Design review of a minibinder against ribonuclease VapC

The target was ribonuclease VapC from the Terrabacteria group.

Target sequence: MAPPLIVLDTTVLVDLLRGFDASRQFVDALDRRITCSEVTRVELLQGMRPHERSRTERLLSIVHWVPVDEGIARHAGMLGRRFRQSHSGIGAVDLIVAATALELQAPLATHNVRHFPMFKGLQPPY

Starting binder sequence: MSEEEEDEEELEEIIRKYREFLRELKKTQPPESLAYAVYALYSGYLESKAERSGSRRRASERIERIYSMPIKEIIELLEKFLD

All structures and outcomes here were computed rather than measured, and may not reflect real binding.

The first variant changed binder Thr28 to Gln and Tyr67 to His, and its predicted affinity fell far below that of the starting design, the initial baseline. Thr28, in helix 1, had only grazed target Glu38 and Arg41. Tyr67, in helix 3, had lain against target Arg74 and hydrogen-bonded to it and to the Ala73 backbone. The smaller, more polar histidine may have covered that patch poorly, but the variant had no reliable pose and either mutation could have been responsible.

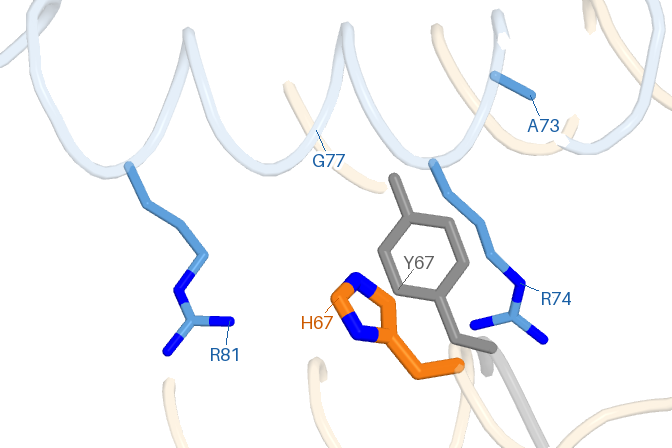
Tyr67 to His overlaid on the baseline pose, with the old side chain gray, the new one orange, and target Ala73, Arg74, Gly77 and Arg81 blue. These views use one predicted model apiece and draw its polar contacts as dashes; the text follows the consensus of the predictions, so the two can differ.

Changing Glu20 to Met in helix 1 left predicted binding about the same. Both side chains only brushed target Gln46, suggesting that the charge mattered little at this edge. Elsewhere, binder Tyr39 came to rest on target Ala73 and Tyr67 lost its hydrogen bond to that residue's backbone. The baseline kept Glu20.

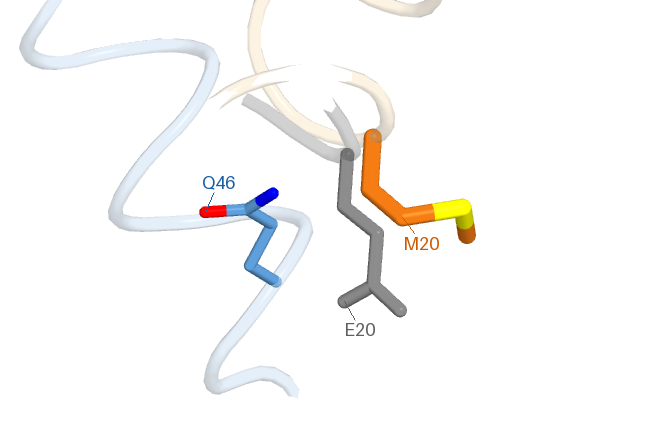
Glu20 to Met beside target Gln46.

A variant combining Tyr36 to Val, Leu41 to Gln, Glu47 to Gln and Tyr67 to His was predicted to bind far more weakly. In helix 2, Tyr36 had covered target Val68, Asp69, Glu70 and Ala73, Leu41 had skimmed Ala92, and Glu47 had formed a salt bridge with Arg84. The mutations shrank aromatic side chains and removed a charge at once, and without a dependable pose their effects could not be separated.

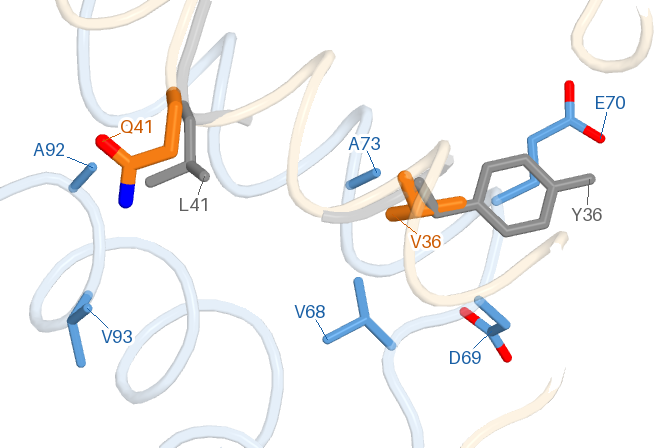
Tyr36 to Val and Leu41 to Gln on the baseline pose, near target Val68, Glu70, Ala73 and Ala92.

With Tyr36 to Asn alone, the binder was expected to bind far less tightly, and it could not be placed with confidence. A short amide probably could not replace the broad ring lying across target Val68, Asp69, Glu70 and Ala73.

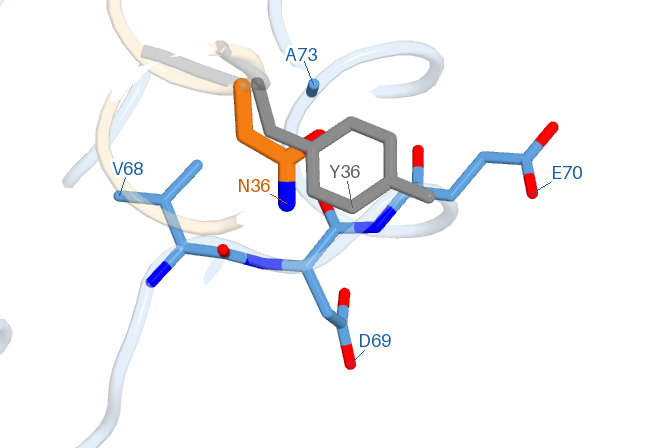
Tyr36 to Asn on the baseline pose, facing target Val68, Asp69, Glu70 and Ala73.

Ser33 to Glu together with Glu64 to Leu caused a steep decline in computed affinity and left the pose uncertain. Ser33, in helix 2, had hydrogen-bonded to the backbone of target Val68, and Glu64, in helix 3, had paired with target Arg81. Glutamate cannot donate a hydrogen bond as serine does, and leucine cannot form a salt bridge, so either could have contributed.

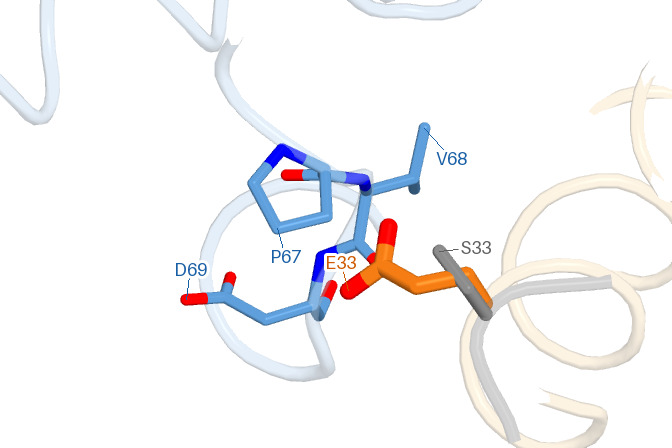
Ser33 to Glu on the baseline pose, beside target Pro67, Val68 and Asp69.

For Leu25 to Trp, Thr28 to Asp, Ser33 to Leu and Arg56 to Tyr, the predicted change was a large decrease in binding. Binder Leu25 had nestled against target Glu38 and Val42, and Arg56 against Gln85. Tryptophan may have crowded its site, aspartate may have repelled Glu38, and leucine lacked the hydroxyl of Ser33. No trustworthy pose emerged to distinguish these possibilities.

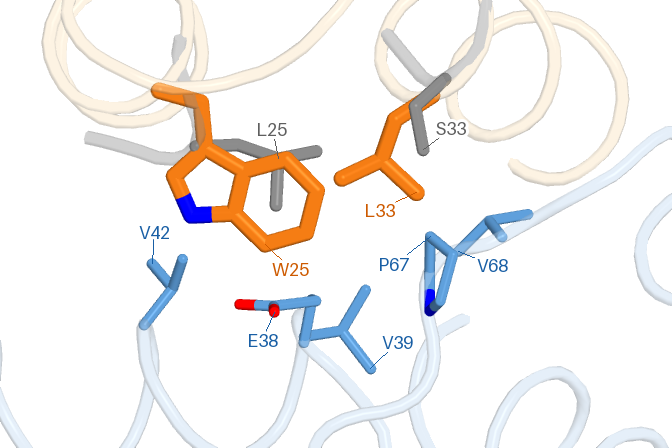
Leu25 to Trp and Ser33 to Leu on the baseline pose, near target Glu38, Val42, Pro67 and Val68.

The Glu24 to Tyr variant was predicted to bind far more weakly than the baseline. Glu24, in helix 1, had leaned on target Val42, whereas the variant had no well-defined placement. A ring might seem a reasonable partner for valine, and the contacts did not explain the loss.

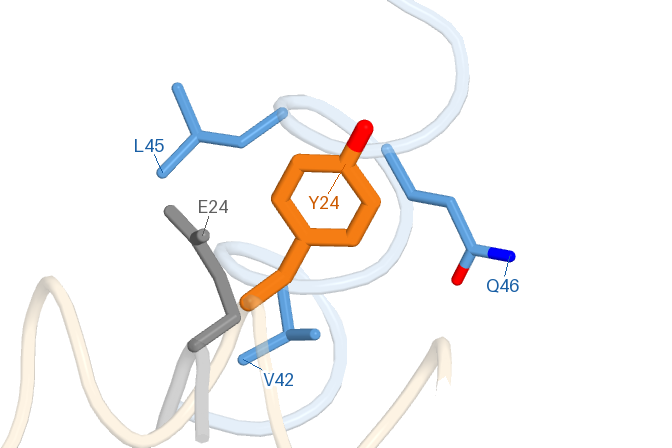
Tyr in place of Glu24, near target Val42, Leu45 and Gln46.

With Arg19 to Glu, Glu20 to Pro, Phe21 to Tyr and Ala37 to Leu, much looser binding was expected, and the pose was unresolved. Binder Phe21 had sat among target Val39, Val42 and Val93, a nonpolar patch where an added hydroxyl could be costly. Proline could also have disrupted helix 1. Arg19 had made no lasting target contact, and Ala37 had only grazed target Val68.

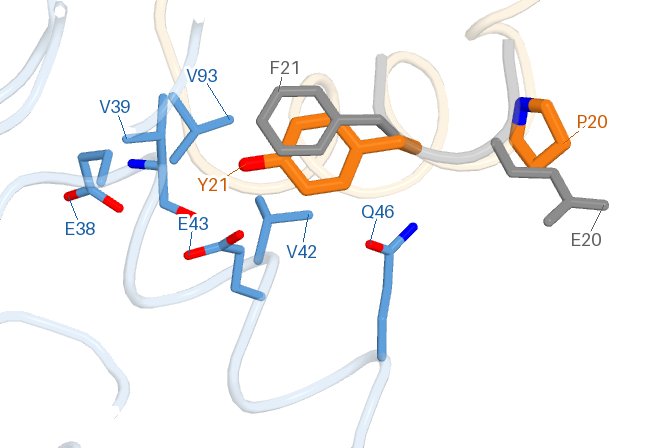
Phe21 to Tyr and Glu20 to Pro on the baseline pose, near target Val39, Val42, Gln46 and Val93.

Glu47 to Phe improved predicted affinity and became the baseline. The ring kept the glutamate's packing against target Gly80, Arg81 and Arg84 while giving up the salt bridge to Arg84. Arginine offers a long aliphatic stem and a flat guanidinium group, so covering those surfaces may have been worth more than pairing with the charge.

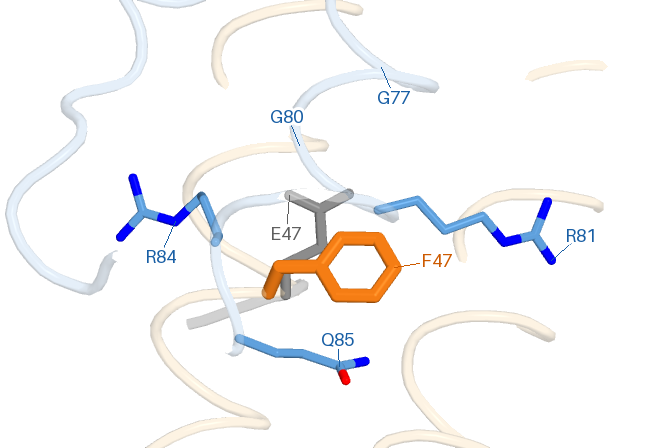
Glu47 to Phe among target Gly80, Arg81 and Arg84.

Leu41 to Phe with Arg56 to Val produced a large decrease in modelled binding. Phe41 pressed against target Ala92, which leucine had hardly reached, while Val56 in helix 3 nearly lost the contact with target Gln85. Valine may have been too short, or the new ring too bulky. Either way, closer packing at Ala92 did not bring a net gain.

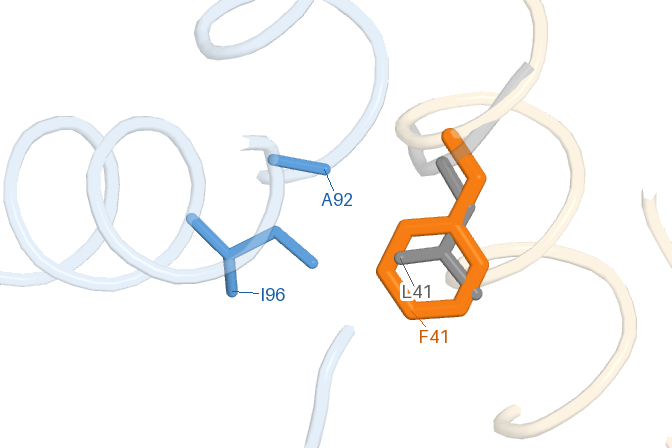
Leu41 to Phe near target Ala92 and Ile96.

A variant carrying Glu20 to Asn and Glu24 to Asp was predicted to bind much more weakly and had no settled pose. In this baseline, Glu24 reached target Val42 and Leu45. Aspartate kept the charge but shortened that reach, and both replacements favor helices less than glutamate does. The earlier tolerance of Met20 made position 24 the likelier cause, though this was not isolated.

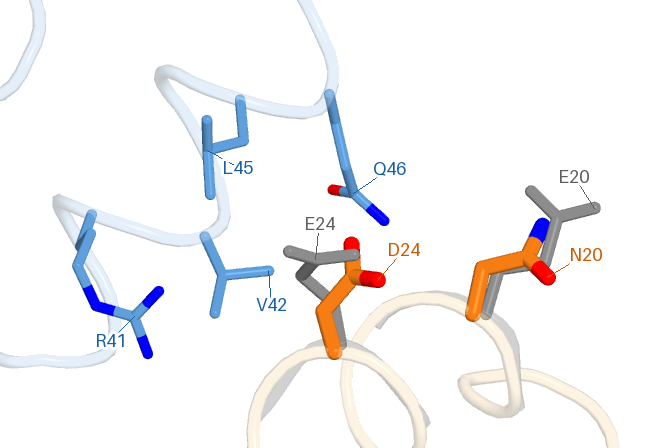
Glu24 to Asp and Glu20 to Asn on the baseline pose, near target Val42, Leu45 and Gln46.

With Leu25 to Tyr, Thr28 to Ser, Leu41 to Gln and Ser48 to Asn, the binder was expected to hold far less tightly. Another large ring replaced the leucine beside target Glu38 and Val42, and binder Ser48, in helix 2, had been hydrogen-bonded to target Arg84. Positions 28 and 41 had made only glancing contact. The pose was too uncertain to identify a cause.

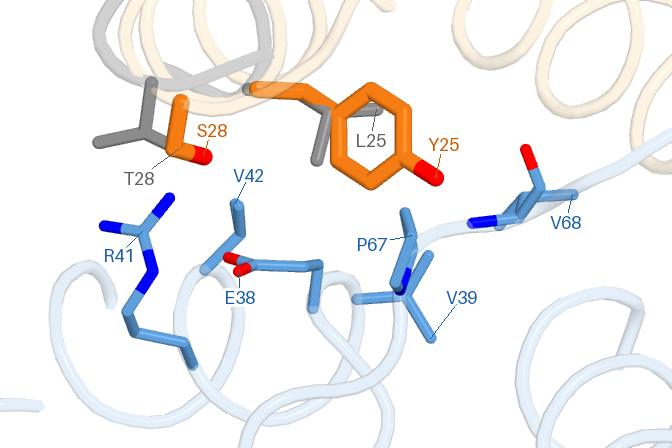
Leu25 to Tyr and Thr28 to Ser on the baseline pose, near target Glu38, Arg41 and Val42.

Phe21 to Gln, Tyr36 to Leu, Leu41 to Ala and Arg56 to Gln together lowered computed affinity sharply, leaving no credible pose. The variant removed both the ring on the target's valine patch and the ring over Val68 to Ala73, and shortened the side chains near Ala92 and Gln85. The result was consistent with the cost of replacing Tyr36 alone.

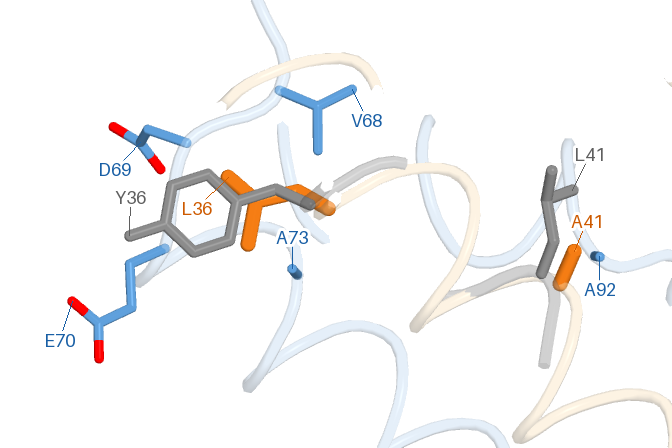
Tyr36 to Leu and Leu41 to Ala on the baseline pose, near target Val68, Glu70, Ala73 and Ala92.

For Phe47 to Met with Ser48 to Ala, predicted binding decreased greatly and the placement became unreliable. Both positions had engaged target Arg84, Phe47 by packing and Ser48 by a hydrogen bond. Altering both together may have loosened that region, but the pairing did not show that methionine itself was unsuitable.

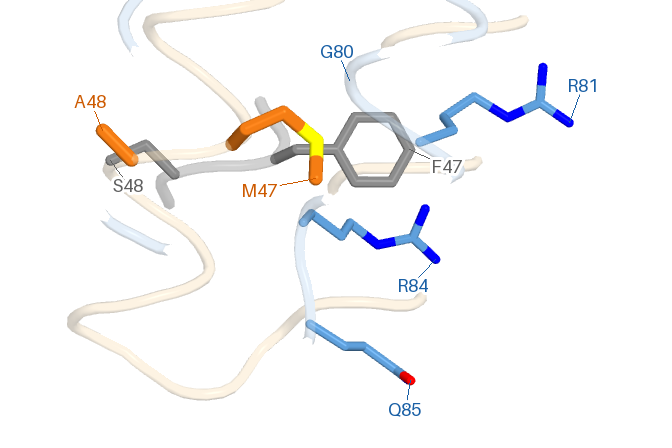
Phe47 to Met and Ser48 to Ala near target Gly80, Arg81 and Arg84.

The variant with Ala40 to Val and Phe47 to Asn was predicted to bind more strongly, and both mutations were carried forward. Ala40, in helix 2, had contacted target Ala73 and Ile96, and valine extended this to Ala76 and Ala92. Asn47 retained contact only with Arg84. Elsewhere, binder Thr28 gained a hydrogen bond to target Glu38, and Tyr67 added packing on Ala73 and Gly77. Better filling of the nonpolar hollow by valine was a plausible explanation, although it was never tested alone.

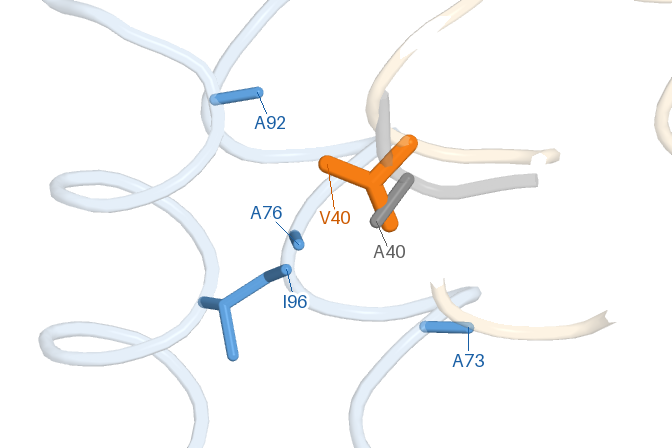
Ala40 to Val among target Ala73, Ala76, Ala92 and Ile96.

With Ala37 to Thr, Asn47 to Met, Arg56 to Phe and Tyr67 to Phe, tighter binding was expected, and this variant became the baseline. Thr37 lightly touched target Val39 and Ile96 as well as Val68. Met47 reached Arg81 in addition to Arg84, and Phe56 preserved the contact with Gln85. Phe67 lost the hydrogen bond to Ala73 but kept its packing and its backbone hydrogen bond to Arg74, suggesting that the hydroxyl was dispensable. Binder Ser48 regained its bond to target Arg84, and Ile63 settled against Arg81. No single mutation could be credited.

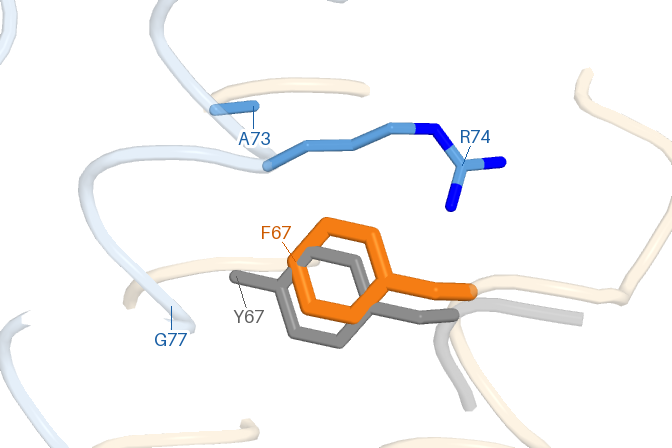
Tyr67 to Phe against target Ala73, Arg74 and Gly77.

Phe21 to Ala with Gln29 to Met reduced predicted affinity drastically and gave no dependable pose. Alanine would leave target Val39, Val42 and Val93 largely uncovered, while methionine could not reproduce the hydrogen bond from Gln29, in a binder loop, to target Glu38. Either loss could have mattered, and the baseline was kept.

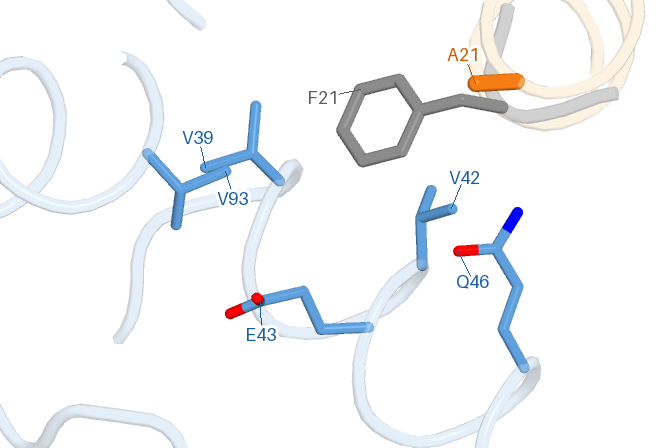
Phe21 to Ala near target Val39, Val42 and Val93.

The best design therefore differed from the start by Ala37 to Thr, Ala40 to Val, Glu47 to Met, Arg56 to Phe and Tyr67 to Phe. It had a confidently modelled interface and was predicted to bind far better than the starting design.

Final binder sequence: MSEEEEDEEELEEIIRKYREFLRELKKTQPPESLAYTVYVLYSGYLMSKAERSGSFRRASERIERIFSMPIKEIIELLEKFLD

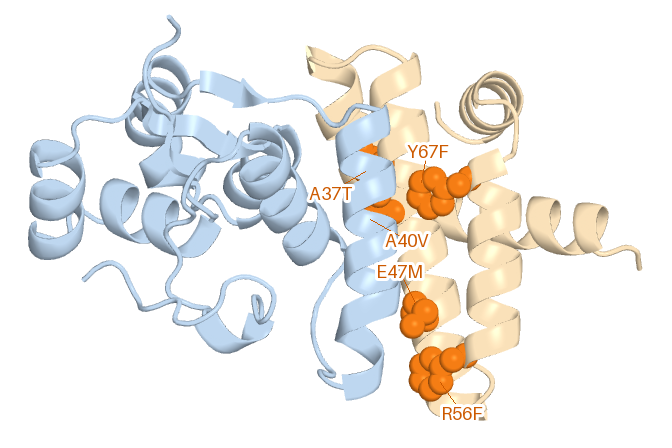
The final complex, with the target pale blue, the binder pale orange and side chains that differ from the start as orange spheres.

Overall, the predictions favored nonpolar packing supported by polar contacts. The best binder placed Phe21 on the target's valine patch, Leu25 beside Val42, Tyr36 across Val68 to Ala73, a compact Val40 in the hollow by Ile96, and Phe67 against Arg74. Uncharged side chains at binder position 47 and phenylalanine at 56 suited the region from target Arg81 to Gln85. The polar contacts joined binder Thr28 and Gln29 to target Glu38, Ser33 to the Val68 backbone, the Gly44 backbone, Ser48 and Glu51 to Arg84, and Glu64 to Arg81.

The clearest changes to avoid were Tyr36 to Asn and Glu24 to Tyr, each tested alone. Combined mutations also argued, less directly, against replacing Phe21, enlarging Leu25, shortening Glu24, placing histidine at 67, or removing the hydroxyls of Ser33 and Ser48.